# A nanobody against a GFA family protein

A proline near the end of the target chain lay among three side chains of the starting nanobody, one from each complementarity-determining region (CDR). The target was a GFA family protein from an uncultured Tateyamaria species.

Target sequence: MSSDLGLVRWQGPHRILTSAQGFHAQVNLLGLTFELCSASVLLLQSGYTEMTSQATENAVNAGGCYCGAVRYAVSQPPLVKGQCHCRPCQRMSGGAPQYFILVPPNGFAWTAGKPAHFTHPDLKNAVTRYFCKTCGTQLVTTRQDTPGYIVKIGTLDNPGGFVPRVAICHADALGFHTVPEGVQVFDGLPGV

Starting nanobody: QVQLVESGGGSVQAGGSLRLSCAASGRSISDYNMAWFRQAPGKERENVAVILMIEGNTYYAESVKGRFTISRDNAKNTVYLQMNSLKPEDTAVYYCAAISMFAGFDDAGKYAYYWGQGTQVTVSS

That proline was Pro190. Numbering runs sequentially along each chain and follows no antibody scheme. All structures and outcomes were computed by structure prediction, and none was measured. At each step a script made swaps in the working design, the best nanobody so far, against which the variant was judged.

## CDR3 and the nonpolar surface

With aspartate in place of Phe102 and phenylalanine in place of Tyr111, predicted affinity fell sharply. The binder's Phe102 had rested on the target's Leu102, Thr146 and Leu189, and Tyr111 on target residues 145 to 147. No reliable pose emerged, plausibly because burying a carboxylate among leucines is costly.

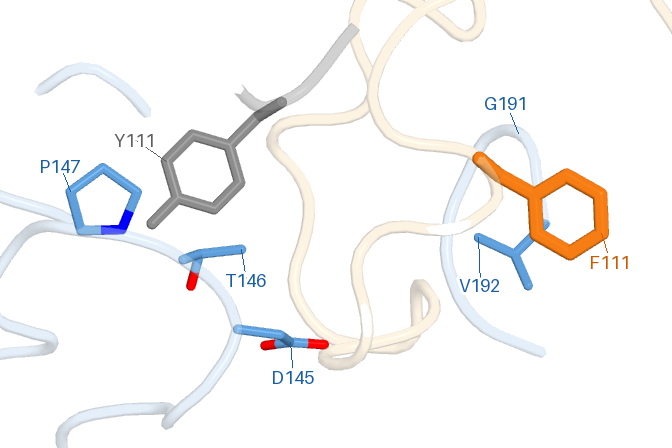
Phenylalanine in place of Tyr111, overlaid on the earlier pose near target Asp145 and Pro147, with the old side chain gray, the new orange and target residues blue. In every panel, a dashed line is a polar contact in that particular model; the discussion ignores those that don't recur across predictions.

A variant with alanine in place of Ser30, tyrosine in place of Phe102 and phenylalanine in place of Tyr111 was predicted to be the weaker binder. Positions 30 and 111 kept their contacts, but Tyr102 lost the target's Leu189, suggesting that even a hydroxyl was unwelcome there.

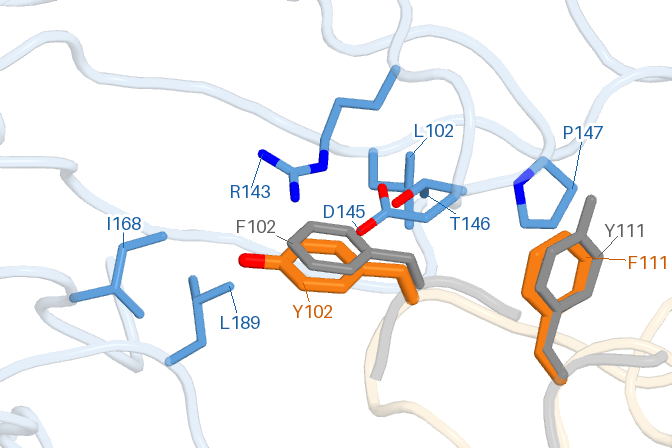
Tyrosine in place of Phe102 and phenylalanine in place of Tyr111, near target Leu102, Pro147 and Leu189.

For phenylalanine in place of Met101 and histidine in place of Tyr111, the predicted outcome was a gain of affinity. Phe101 added the target's Leu189 to methionine's partners, Val80 and Pro190, while His111 retained only Pro147. The ring may have filled the nonpolar surface better, though neither swap was tested alone. Both entered the working design.

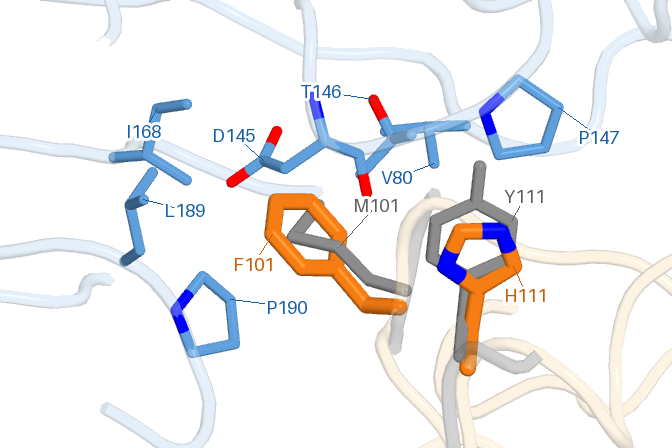
Phenylalanine in place of Met101 and histidine in place of Tyr111, near target Val80, Pro147 and Pro190.

## The surroundings of target Leu79, Pro147 and Gly191

Next came valine in place of Ile54 and leucine in place of Ala103, and modelled binding was far weaker. Ile54 had lain against the target's Arg165 and Val166, while Ala103 only grazed Leu79. With no dependable pose, lost reach at 54 and crowding at 103 both remained possible causes.

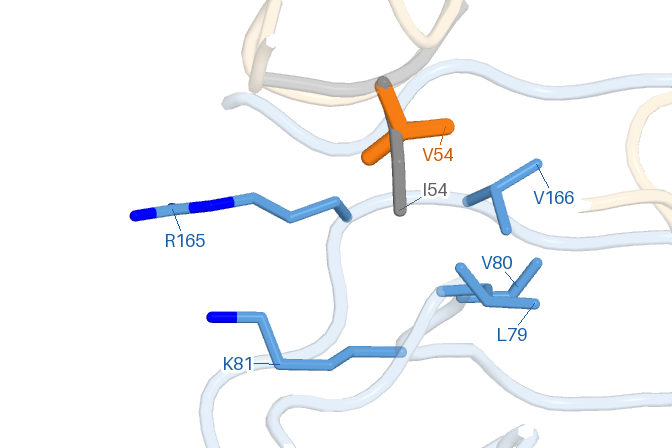
Valine in place of Ile54, near target Arg165 and Val166.

The form with threonine in place of Asp31 and glycine in place of Asp107 was expected to grip less tightly. The aspartates had pressed on the target's Phe186 and Pro147, respectively, which their replacements merely brushed. New contacts elsewhere, including a hydrogen bond from Arg27 to the target's Gly191 backbone, apparently did not compensate.

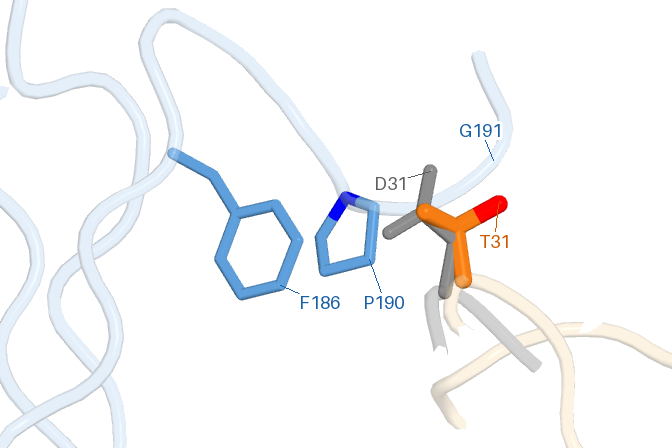
Threonine in place of Asp31, beside target Phe186, Pro190 and Gly191.

Applied together, leucine in place of Tyr32, proline in place of Leu52 and serine in place of Gly104 strongly disfavored predicted binding. Tyr32 had packed on the target's Gly191 and hydrogen-bonded to its backbone, a bond that a leucine side chain cannot make. Leu52 had covered the target's Leu79, which Gly104 skimmed. Proline may also have distorted CDR2, but no credible pose was available to show it.

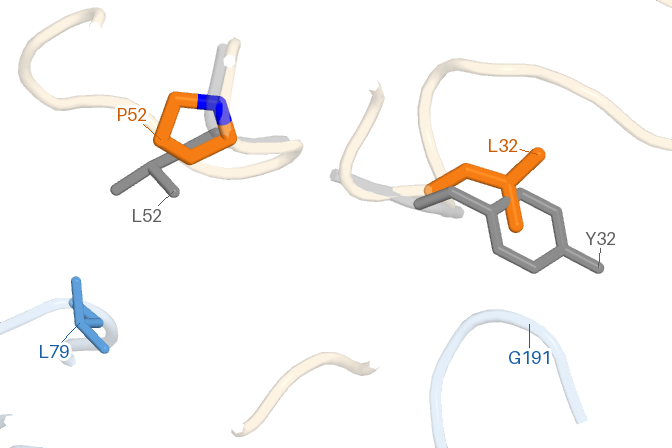
Leucine in place of Tyr32 and proline in place of Leu52, overlaid on the earlier pose by target Gly191 and Leu79.

With leucine in place of Arg27 and tyrosine in place of Asp107, expected affinity dropped steeply. Tyr107 kept the target's Pro147 and added Pro105, but Leu27 lost arginine's contact with Gly191. Arginine's length and polarity may have suited the end of the target chain.

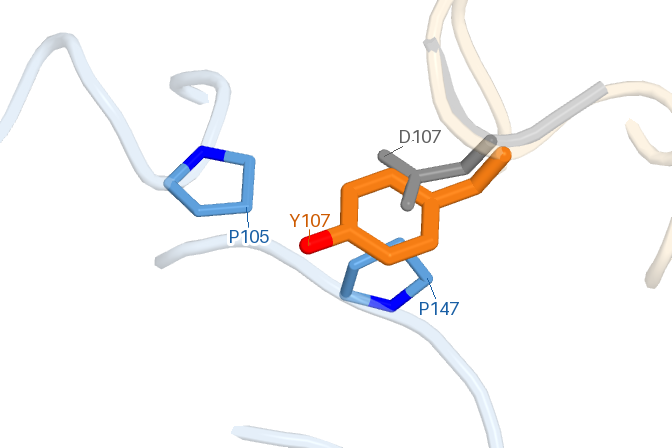
Tyrosine in place of Asp107, beside target Pro105 and Pro147.

The variant with tyrosine in place of Asp31 and arginine in place of Phe101 was modelled as much the weaker binder. It could not be placed with confidence. Arginine probably brought an unpaired charge to the target's Val80, Leu189 and Pro190, and tyrosine may have been too bulky beside Phe186.

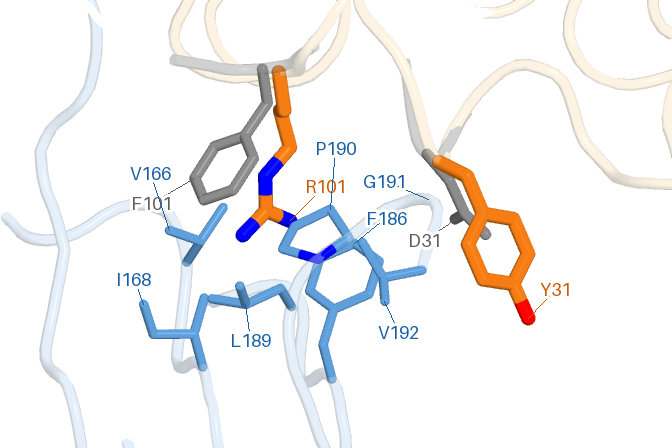
Tyrosine in place of Asp31 and arginine in place of Phe101, overlaid on the earlier pose near target Phe186 and Pro190.

## CDR1 and the end of the target chain

For arginine in place of Ser30 and glutamine in place of Met53, the computed outcome was a gain of affinity. Ser30 had hardly reached the target's Gln184, whereas Arg30 formed a backbone hydrogen bond with it. Gln53 traded methionine's packing on Phe186 and Pro190 for its own hydrogen bond to Gln184. Meanwhile Phe101 exchanged the target's Leu189 for Val166 and Phe186, and Tyr32 lost its hydrogen bond. The polar links or the repacking could have accounted for the gain, and both swaps were carried forward.

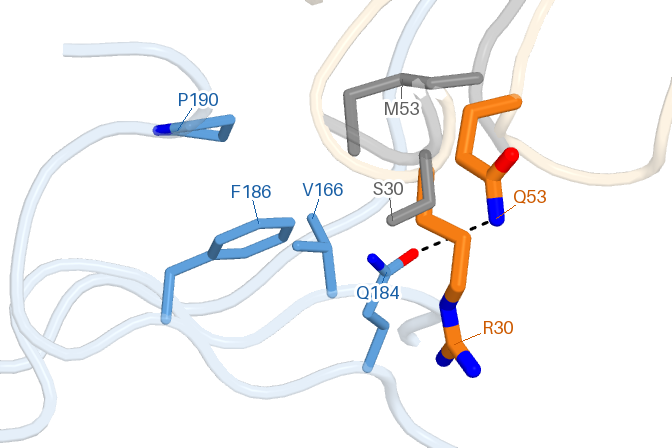
Arginine in place of Ser30 and glutamine in place of Met53, near target Gln184 and Phe186.

The following step put phenylalanine in place of Arg27 and threonine in place of Asp31, and predicted binding was far weaker. The old residues had met the target's Gly191 and Phe186, and the variant had no trustworthy pose. Each swap echoed an earlier loss, leaving the cause unresolved.

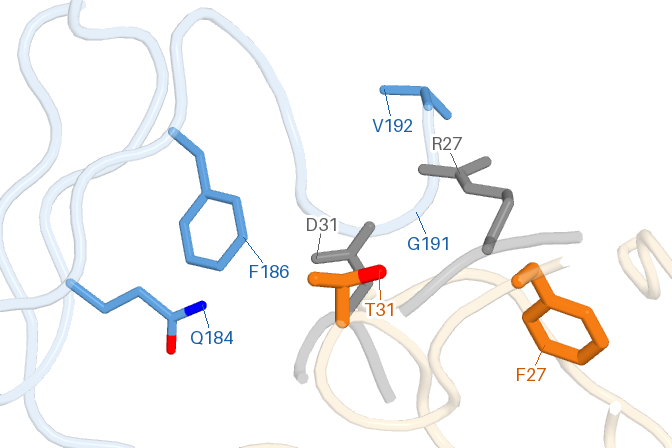
Phenylalanine in place of Arg27 and threonine in place of Asp31, near target Phe186 and Gly191.

The form with phenylalanine in place of Ile29 and lysine in place of Tyr113 was expected to grip about as tightly. Neither position held a steady target contact before or after. The hydrogen bonds to the target's Gln184 vanished, perhaps offset by new packing from Asp31 and Ile54. The working design stayed unchanged.

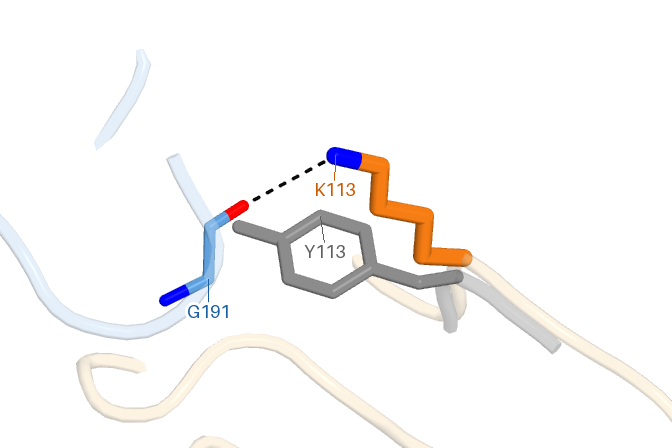
Lysine in place of Tyr113, with target Gly191.

## The basic pair and the central surface

Applied to the working design, aspartate in place of Glu55 and asparagine in place of His111 disfavored modelled binding. Asp55 preserved the salt bridges to the target's Lys81 and Arg165 but, being one carbon shorter, no longer packed on Arg165. Asn111 only grazed Pro147, where histidine's ring had rested. Either loss could have mattered.

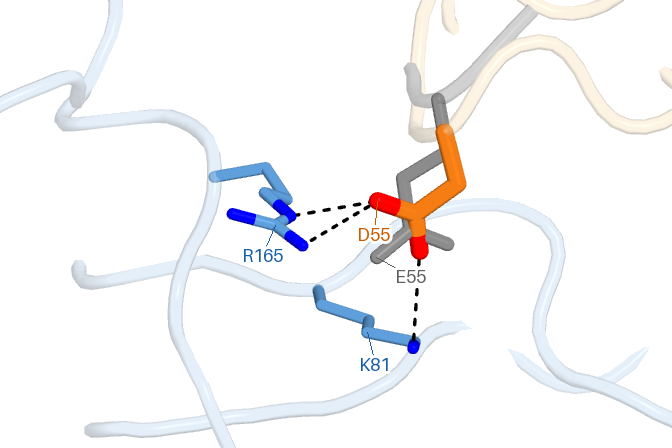
Aspartate in place of Glu55, facing target Lys81 and Arg165.

With valine in place of Asp31 and threonine in place of Phe101, predicted affinity fell heavily. No reliable pose was found. Asp31 had touched the target's Phe186, and Phe101 had spanned Val80, Val166, Phe186 and Pro190, a surface probably too broad and nonpolar for threonine.

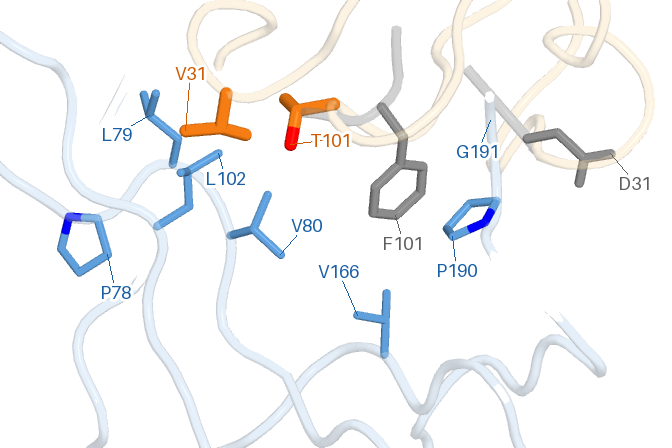
Valine in place of Asp31 and threonine in place of Phe101, near target Val80, Val166 and Pro190.

The variant with histidine in place of Arg30 and aspartate in place of Glu55 was computed to be the weaker binder by a wide margin. His30 kept the backbone bond to the target's Gln184 and added further bonding and packing there. Asp55 again kept its salt bridges but lost packing on Arg165. This cast suspicion on the shorter acid, although the contacts did not explain so large a fall.

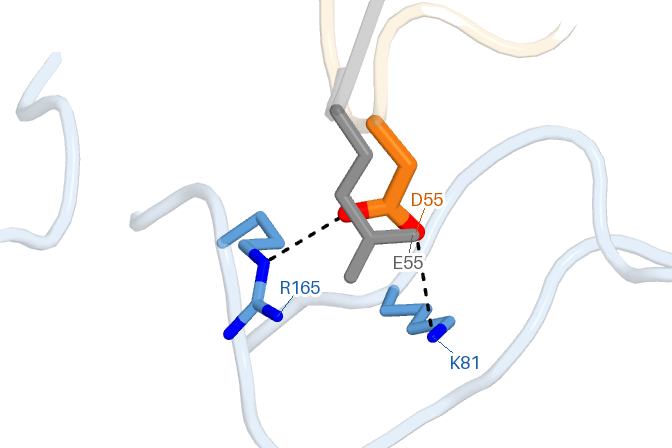
Aspartate in place of Glu55, beside target Lys81 and Arg165.

## The margins of the site

For isoleucine in place of Leu52 and phenylalanine in place of Asp107, the predicted outcome was a large loss of affinity. The original residues had lain on the target's Leu79 and Pro147, and the variant's placement was uncertain. Branching nearer the backbone at 52, or another bulky ring at 107, may have spoiled the fit.

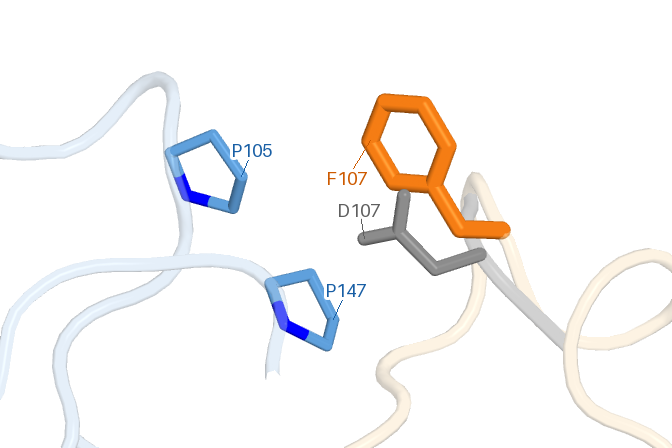
Phenylalanine in place of Asp107, overlaid on the earlier pose by target Pro105 and Pro147.

Assessed next were leucine in place of Tyr32 and tryptophan in place of His111, and expected binding was much weaker. No convincing pose resulted. Leucine removed the ring lying on the target's Gly191, and tryptophan may have crowded Pro147.

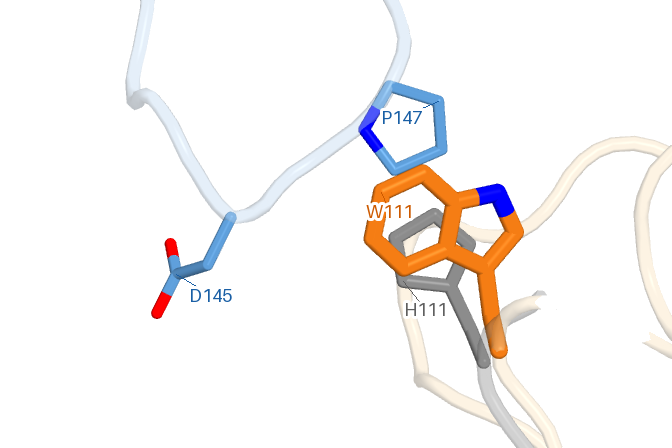
Tryptophan in place of His111, overlaid on the earlier pose by target Asp145 and Pro147.

The form with serine in place of Asp31, glutamate in place of Gly109 and lysine in place of Tyr113 was predicted to grip more tightly. Ser31 packed on the target's Pro190, whereas aspartate had met Phe186. Position 109 remained without steady contact, and Lys113 came just within reach of Gly191. A small, unbranched residue at 31 may have fitted better, but its effect was not isolated. All three swaps were kept.

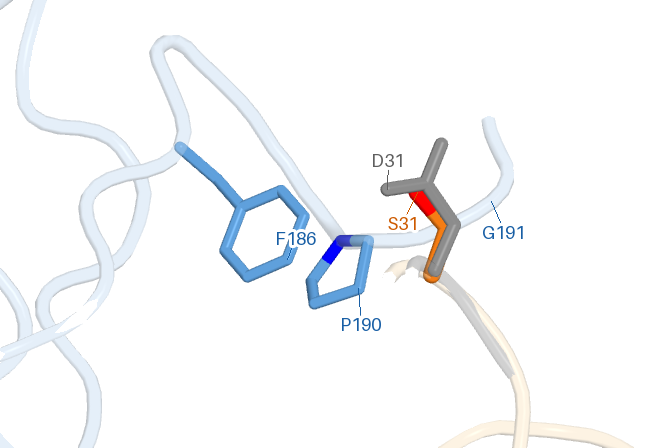
Serine in place of Asp31, with the old binder overlaid on the new pose near target Phe186, Pro190 and Gly191.

## What the target asked of a binder

That last variant was the best overall, with a confidently modelled interface and predicted binding far stronger than at the start.

Final nanobody: QVQLVESGGGSVQAGGSLRLSCAASGRSIRSYNMAWFRQAPGKERENVAVILQIEGNTYYAESVKGRFTISRDNAKNTVYLQMNSLKPEDTAVYYCAAISFFAGFDDAEKHAKYWGQGTQVTVSS

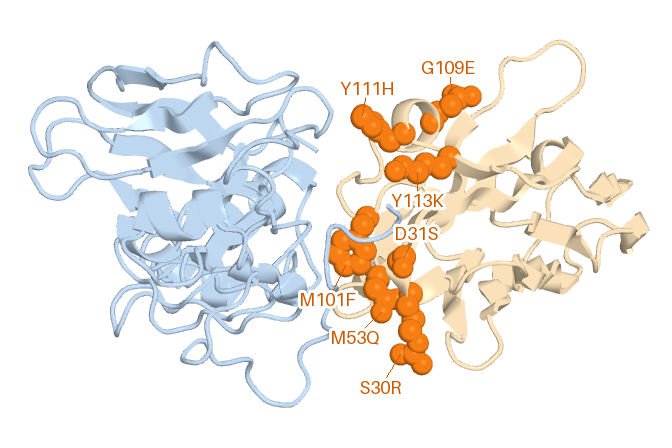
The final complex, with the target pale blue, the binder pale orange and side chains that differ from the start as orange spheres.

The predictions favored a nonpolar core, with the binder's Phe101 and Phe102 covering the target's Val80, Leu102, Thr146, Val166, Phe186 and Pro190. Around it, Leu52 met Leu79, Ile54 met Arg165, and Glu55 supplied both charge and length to Lys81 and Arg165. Arg30 and Gln53 offered hydrogen bonds to the target's Gln184, while a small Ser31 and an aromatic Tyr32 lay along Pro190 and Gly191. The modestly sized Asp107 and His111 bordered the target's Pro147.

Because swaps always came in groups, the cautions remained inferences. The predictions argued against polar or charged side chains at binder positions 101 and 102, a shorter acid at 55, and nonpolar replacements for Arg27. They also disfavored leucine at 32, branched or bulky residues at 31, and large rings at 107 or tryptophan at 111.